Side-chain swaps in a minibinder against phosphopantetheine adenylyltransferase

The target was phosphopantetheine adenylyltransferase from Bacteroidales: MKRKALFPGSFDPFTAGHLNILRRALTMFDEIVIAVGVNQDKRGFFSMDQRMDIIRQAVRGMDGIEIIKYDNLTIDTCRELGIAHIIRGVRNMLDFENERAIADANRRLAPEIETIIIPTAQEFAHISSSAVRDILKHKGDTSLFLPEGVVLPDRDA

The starting design was a minibinder of 65 residues: MTVEELFEKVGLNLDDITIDDDDSEEWKEQFAALLVASVDAMVKFLKLAAKNKKLREFYYDQFIP

Predicted starting complex, target first:
């Protein structure tokens, strides 16, 4: 029986930090479902299709990965897919405070579902989707913040 | 402090929560911080967000990094 976990996020965009978490989750699980949250107000920097494509580039050549969209609560998606583990990454204590609160609430609502919080490796702690977006707004080079080989879409095109 | 007491202090009714486009960023930050501070408040919020698209948008924006 294959062990599966859900890796939910906005991934706007998926970064080298996210890839670090994903690789470490794959040491514990046989399959990871990367679940990209839908935004109704279109406040995302990249479209859903762009975010999905960036993830596909990042995980190219890796086994055991599925990528989906979701628009309900994370625990509802877990239940629909028969998944009992959520993977979340944290870069610092502020992230941890938020993730612990969400995990506590999720466990109360769905006691069969457990969240595994993985601290980002220290060399990735400065990497965030917002940092990538800021660099892009100033037309800078994002390559050090992205998984190897990822090419971001041109927002001006 | 109870969820109701927290919401009363910020002038909100937990049973009638709406989040509109014209709500301030400061209000949204305060509300998110309140939810983080109380498991009971977060649970009640999530139950409402399961049924309400505007609350789900807030959920994605604030808690799905």
């Amino acid at each position: 029986m294959k062990r599966k976990a859900l890796f939910p996020g906005s991934f706007d965009p998926f970064t080298a930090g996210h890839l670090n978490i994903l690789r470490r989750a794959l040491t514990m699980f046989d399959e990871i479902v990367i679940a990209v949250g839908v935004n109704q107000d279109k406040r995302g920097f990249f479209s859903m299709d762009q975010r999905m494509d960036i993830i596909r580039q990042a995980v190219r050549g890796m086994d055991g990965i599925e990528i989906i969209k979701y628009d309900n609560l994370t625990i509802d998606t877990c239940r629909e897919l028969g998944i009992a583990h959520i993977i979340r990454g944290v870069r610092n204590m502020l992230d941890f405070e938020n993730e612990r609160a969400i995990a506590d609430a999720n466990r109360r609502l769905a006691p069969e579902i457990e969240t595994i919080i993985i601290p980002t490796a220290q060399e990735f702690a400065h990497i965030s989707s917002s940092a990538v977006r800021d660099i892009l707004k100033h037309k800078g080079d994002t390559s050090l913040f992205l998984p190897e080989g990822v090419v971001l879409p041109d927002r001006d095109a | 402090m109870t969820v109701e007491e927290l919401f009363e202090k910020v002038g909100l009714n937990l049973d009638d929560i709406t989040i509109d486009d014209d709500d301030s960023e400061e209000w949204k930050e305060q509300f998110a911080a309140l939810l983080v501070a109380s498991v009971d408040a977060m649970v009640k919020f999530l139950k409402l967000a399961a049924k309400n698209k505007k609350l789900r948008e807030f959920y994605y924006d604030q808690f799905i990094p």

One side of the site was a helical surface of the target, where Ala101, Ile102, Ala105 and Leu109 formed a nonpolar patch bordered by Asp104 and Arg108. The binder laid its third helix along this patch and reached the target's Leu73. Its fourth helix and tail met the other side, made mostly of target strands and loops around Gly9, Gly37 to Asp41, and Tyr70 to Thr74. All structures and outcomes here were computed, and none was checked by experiment.

Each candidate was made from the best design so far, called the reference, and compared with it. Swaps always refer to binder residues.

The first candidate, V36H/E57V, was predicted to be neutral. In the binder's second helix, His36 rested against the target's Asn98 and Ala101 just as valine had. In the fourth helix, Val57 gave up glutamate's contacts with the target's Gln40 and Asp41, but also removed a negative charge from beside that aspartate. The binder's tail gained contacts with target residues Pro8 and Arg88. Gains and losses may have cancelled, and the starting design remained the reference.

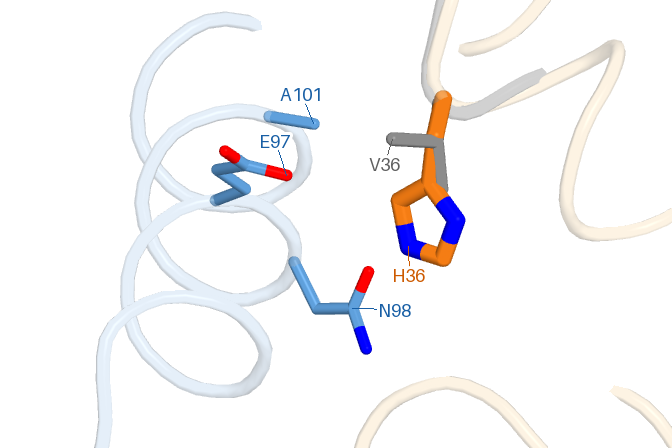
V36H is shown near the target's Glu97, Asn98 and Ala101, with the old side chain gray, the new one orange and target residues blue. Only one of the repeated predictions is pictured each time, with dashes for its possible hydrogen bonds; some don't hold up in repeat predictions, and the text doesn't count them.

With D40L/Y60F, computed binding went down sharply. The binder's Asp40 had formed a salt bridge with the target's Arg108, while its Tyr60 had hydrogen-bonded to the target backbone at Tyr70 and Asn72. Neither new side chain could supply those polar interactions. The candidate could not be placed reliably on the target, and this pair alone did not reveal which swap was responsible.

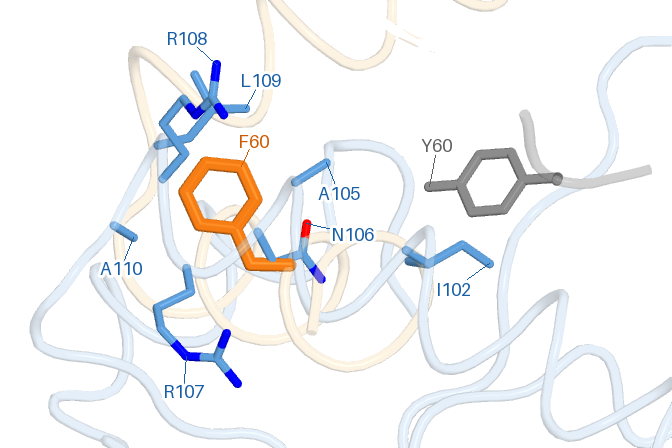
Y60F is shown with the candidate laid onto the reference pose, along with target residues including Ile102, Ala105, Arg108 and Leu109.

V39S left predicted binding essentially unchanged and was not kept. Val39, in the third helix, had packed against the target's Asp104 and Arg108, and serine hydrogen-bonded to the same pair. This charged border of the patch apparently accepted a small polar group as readily as a nonpolar one.

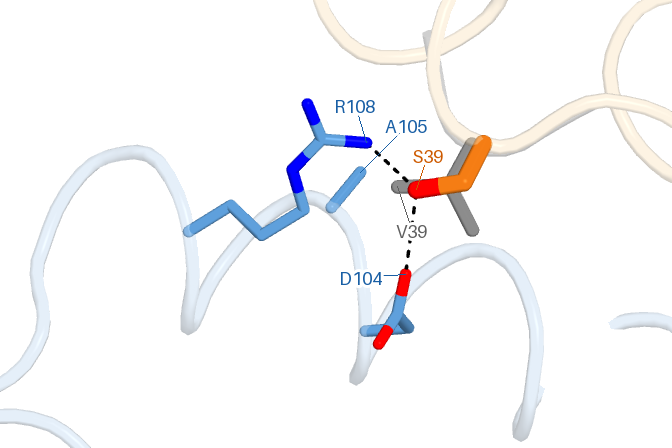
V39S is shown beside the target's Asp104, Ala105 and Arg108.

R56L was expected to hurt binding badly. From the fourth helix, Arg56 had lain against the target's Asn72 and hydrogen-bonded to the backbone of Asp71. The shorter leucine side chain had no hydrogen-bond donor, so it probably left this loop without an important tether. No dependable pose emerged in which to examine its contacts.

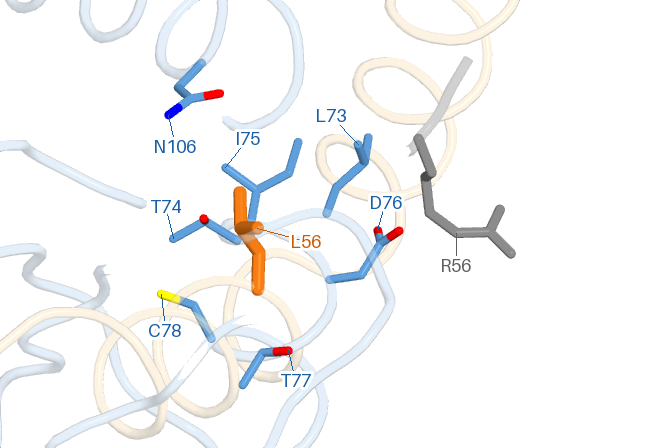
R56L is overlaid on the reference pose, with target residues including Leu73, Thr74 and Asp76.

D40L on its own was predicted to be strongly deleterious, and the binder's position again became uncertain. This swap was therefore enough to produce a loss like that of the earlier pair. The likely reason was that leucine could not replace the salt bridge from Asp40 to the target's Arg108.

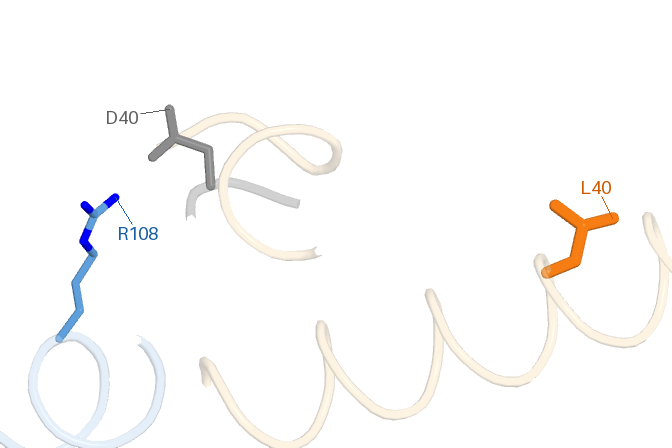
D40L is laid onto the reference pose, next to the target's Arg108.

Predicted binding was greatly reduced by P65A. Pro65, the binder's last residue, had only grazed the target's Gly9, Ser10, Arg88 and Glu99, yet the alanine version had no convincing placement. Proline's ring may have restrained the tail, but its faint contacts did not explain so large an effect.

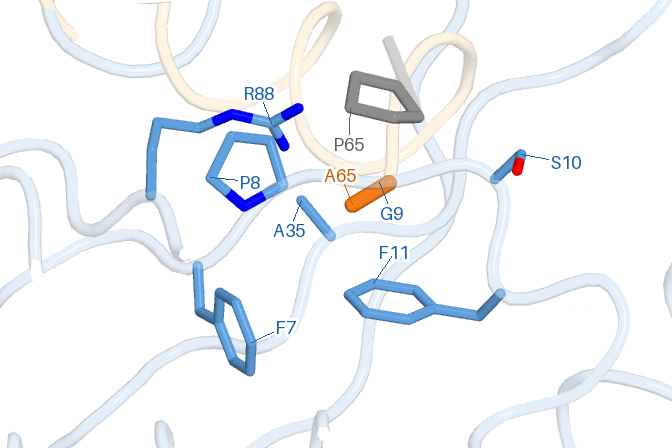
P65A is superimposed on the reference pose, with target residues including Gly9, Ser10 and Arg88.

Y60F alone was predicted to improve binding, and it became the reference. Phenylalanine kept the ring's packing against the target's Gly37, Tyr70 and Asp71 while giving up the hydrogen bonds to the backbone. The third helix also gained contacts, from Val39 to the target's Ala105 and from Met42 and Leu46 to its Ile102. The ring thus seemed to matter more than the hydroxyl, whose removal may have let the binder settle differently. In the earlier pair, D40L had masked this benefit.

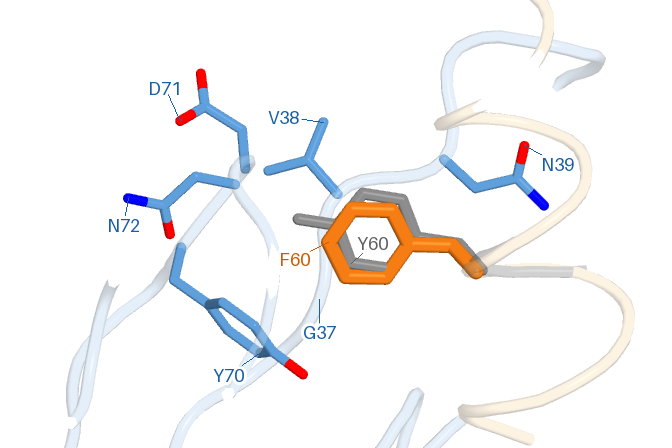
Y60F is shown among the target's Gly37 to Asn39 and Tyr70 to Asn72.

Computed binding went up substantially with I19G/E57S, and both swaps were carried forward. Glu57 had rested on the target's Gln40, whereas Ser57 hydrogen-bonded to the target's Asn39 through both backbone and side chain and packed against Asp41. Nearby, the binder's Phe60 reached Asn39 and its Asp61 formed a salt bridge with the target's Lys42, although its Leu46 lost touch with Ile102. A small, uncharged polar residue plausibly fitted this loop better. Binder position 19 made no lasting target contact before or after, but glycine could have altered its own loop, so the gain could not be assigned to serine alone.

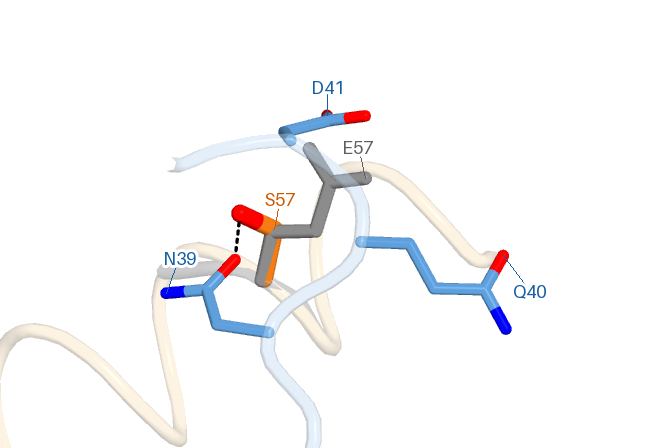
E57S is shown with the target's Asn39, Gln40 and Asp41.

V39G was expected neither to help nor to hurt, and valine stayed. Its packing against the target's Asp104, Ala105 and Arg108 gave way to a hydrogen bond from the glycine backbone to Arg108. Together with the serine result, this suggested that the side chain at position 39 contributed little that could not be replaced.

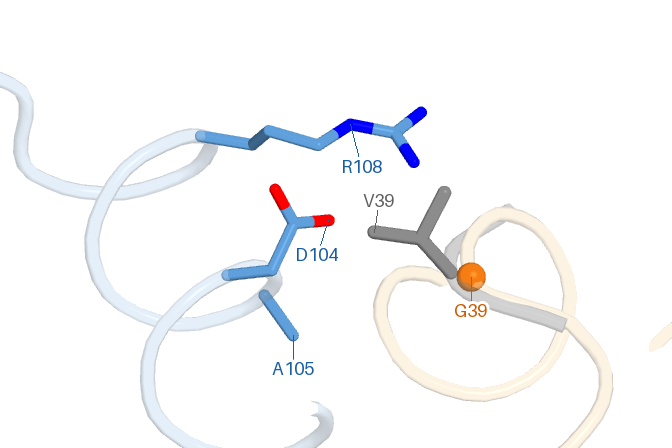
V39G is shown alongside the target's Asp104, Ala105 and Arg108.

D40R/F63V was predicted to impair binding severely. The first swap put a positive charge where Asp40 had paired with the target's Arg108, and the second shrank the fourth-helix residue that had covered the target's Ile102. Repulsion and lost packing were both plausible, but no reliable complex was obtained and their shares could not be separated.

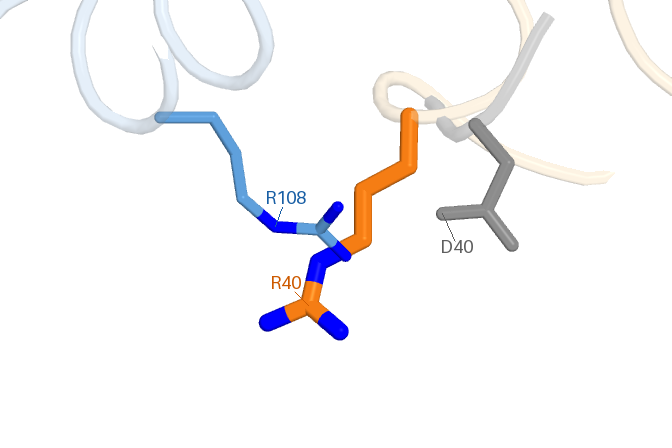
D40R is shown on the reference pose with the target's Arg108.

For L46E/A50L, computed binding fell steeply. Leu46, in the third helix, had spanned the target's Leu73, Ala105 and Leu109, and glutamate retained only Leu109. The binder's Leu50 touched Leu73 as alanine had. Placing a carboxylate against a nonpolar patch was probably costly, because it would shed water without finding a polar partner, though either swap could have contributed.

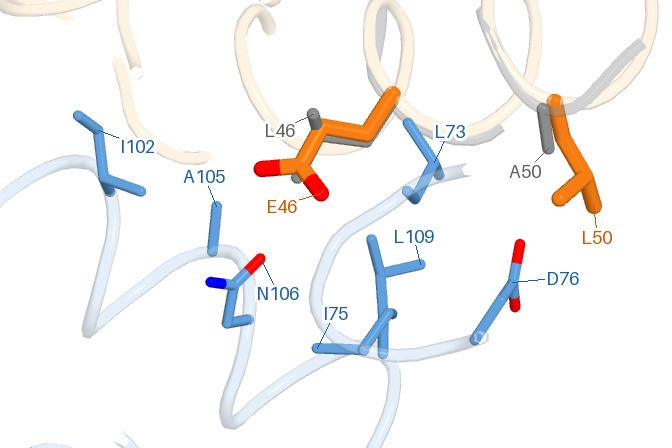
L46E/A50L is shown with target residues including Leu73, Ala105 and Leu109.

D61E was predicted to be neutral and was set aside. Both acids packed against the target's Lys42 and formed a salt bridge with it, so the flexible lysine apparently accommodated the extra methylene. The binder's Lys28 also came near Lys42, a meeting of like charges with no evident net cost.

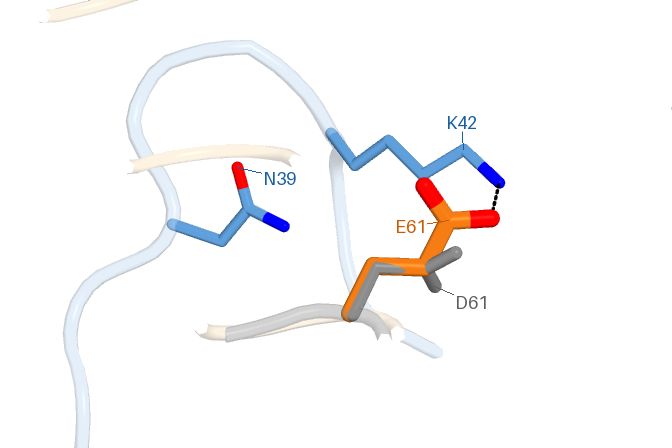
D61E is shown near the target's Asn39 and Lys42.

Taken alone, A50L was expected to hurt. Both residues contacted the target's Leu73, so leucine gained no new partner, and the contacts gave no clear reason for the decline. The loss was milder than with L46E/A50L, which suggested that Glu46 had added damage of its own.

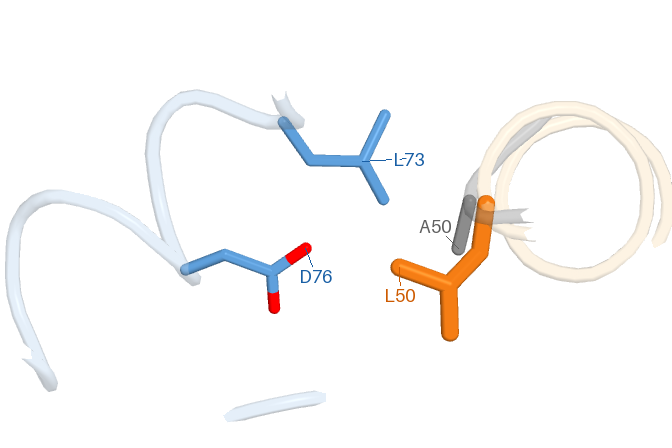
A50L is shown beside the target's Leu73 and Asp76.

A49I reduced predicted binding. Ala49 had only brushed the target's Leu73. Isoleucine packed against it, but the binder's neighboring Ala50 lost its own contact there. The bulkier residue may have nudged the third helix out of a better fit.

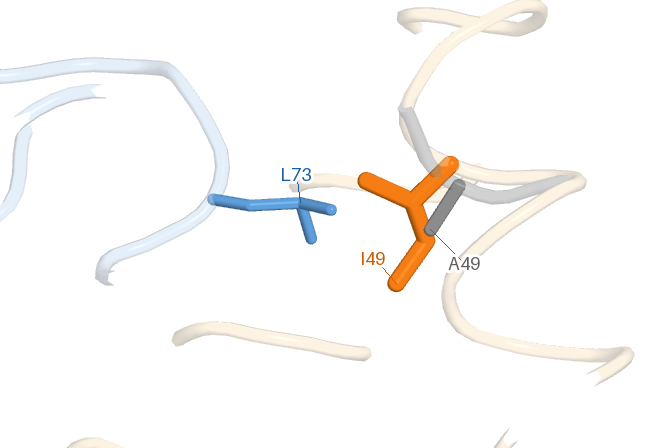
A49I is shown with the target's Leu73.

With F63L, predicted binding was about the same, and the reference stood. Phe63 had packed against the target's Ile102, whereas leucine only skimmed Arg88, Glu99 and Ile102. The binder's Ile64 also lost its contact with the target's Gly9 and its backbone hydrogen bond with Ser10. These interactions appeared dispensable in this setting.

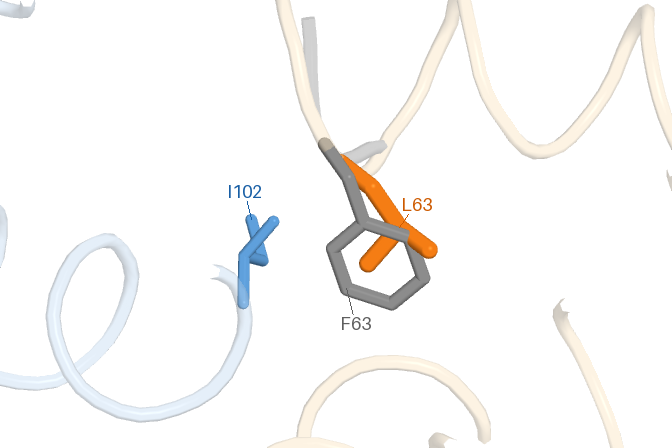
F63L is shown next to the target's Ile102.

F60E/F63Y was predicted to be highly deleterious. Phe60 had nestled among the target's Gly37, Val38, Asn39, Tyr70 and Asp71, while glutamate made only glancing contacts. The binder's Ser57 also lost its backbone hydrogen bond to Asn39, and its Tyr59 lost contact with the target's Leu73 and the backbone of Thr74. Since Tyr63 still met the target's Ile102, replacing the ring at position 60 with a charge was the likelier cause, although neither swap was tested alone.

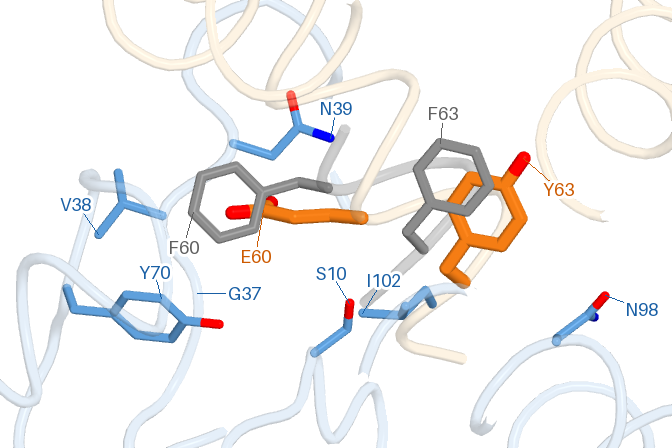
F60E/F63Y is shown with target residues including Gly37, Asn39, Tyr70 and Ile102.

S38N was predicted to be beneficial and joined the reference. This position lay in the loop between the binder's second and third helices, and neither residue there touched the target consistently. The contacts did not explain the gain, though asparagine may have suited the shape of the turn.

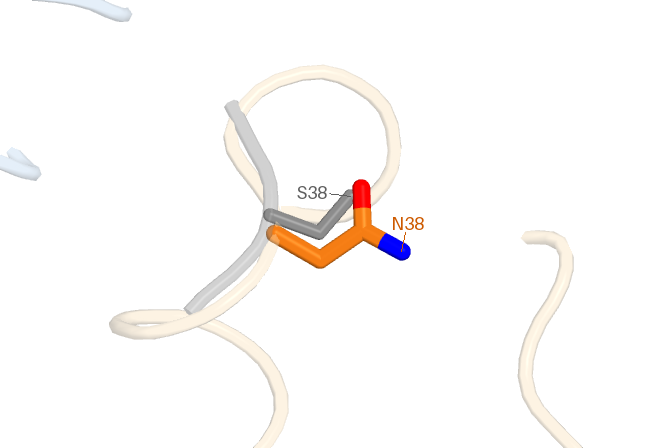
S38N is shown with no target residue close enough to be drawn.

Predicted binding was much reduced with A49P/A50E. Both alanines had touched the target's Leu73, Ala49 only lightly, and neither replacement held a contact with the target. The binder's Leu46 lost the target's Ala105 and its Ile64 lost the backbone bond to Ser10, although Met42 gained Ile102. Proline, lacking a backbone amide hydrogen, could have distorted the third helix, but the new charge was also a possible cause.

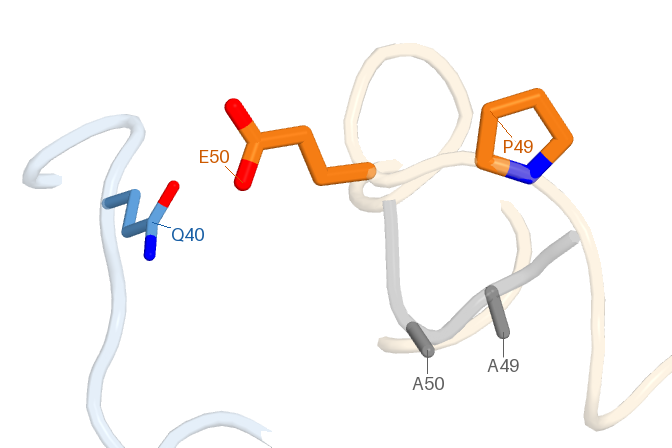
A49P/A50E is shown with the old binder laid onto the new pose, along with the target's Gln40.

A50E by itself was predicted to be neutral and was not retained. Glutamate still packed against the target's Leu73, despite lying near the like-charged Asp76. This pointed to proline, alone or in combination, as the problem in the preceding pair. It also showed that size alone could not explain the A50L result, since position 50 tolerated a long polar side chain.

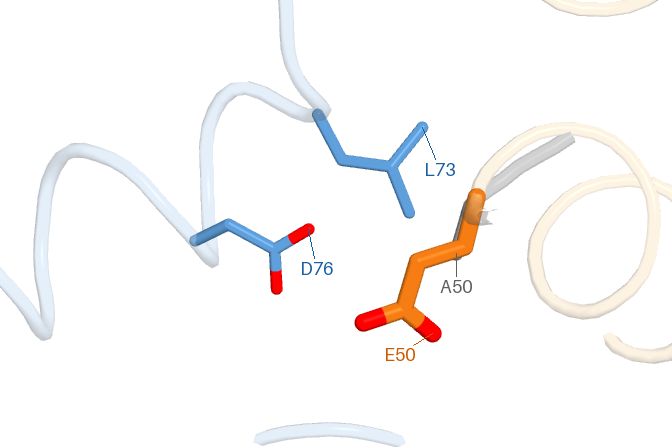
A50E is shown near the target's Leu73 and Asp76.

The best design overall carried I19G/S38N/E57S/Y60F, and its predicted binding was greatly improved over the start: MTVEELFEKVGLNLDDITGDDDDSEEWKEQFAALLVANVDAMVKFLKLAAKNKKLRSFYFDQFIP

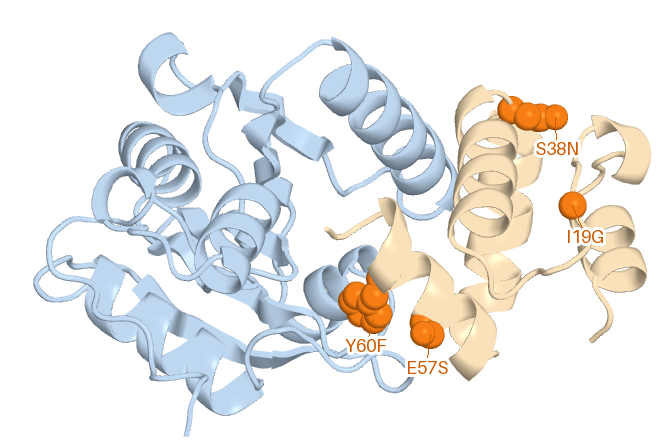
The whole final complex is shown with the target pale blue, the binder pale orange and the side chains that differ from the start as orange spheres.

On the target's helical surface, the predictions favored nonpolar packing with a salt bridge at its edge. The binder's Met42, Val43 and Leu46 covered the patch formed by the target's Leu73, Ala105 and Leu109, while an acid at binder position 40 paired with Arg108. Alanine served well at binder positions 49 and 50.

Against the target's loops, they favored arginine at binder position 56 to bond with the backbone of Asp71, and phenylalanine at 60 to pack between the Gly37 and Tyr70 segments. Serine at 57, favored together with Gly19, bonded to the target's Asn39, and either acid at 61 paired with its Lys42. The binder's Tyr59 engaged Leu73 and Thr74 but was never varied. Asparagine at 38 and proline at 65 were preferred despite little or no contact, whereas position 39 accepted serine or glycine and position 63 accepted leucine.

The predictions argued against removing the binder's Asp40, Arg56 or Pro65, and against isoleucine at 49 or leucine at 50. On the less direct evidence of paired swaps, they also disfavored a negative charge at 46 or 60 and a proline at 49 in the third helix.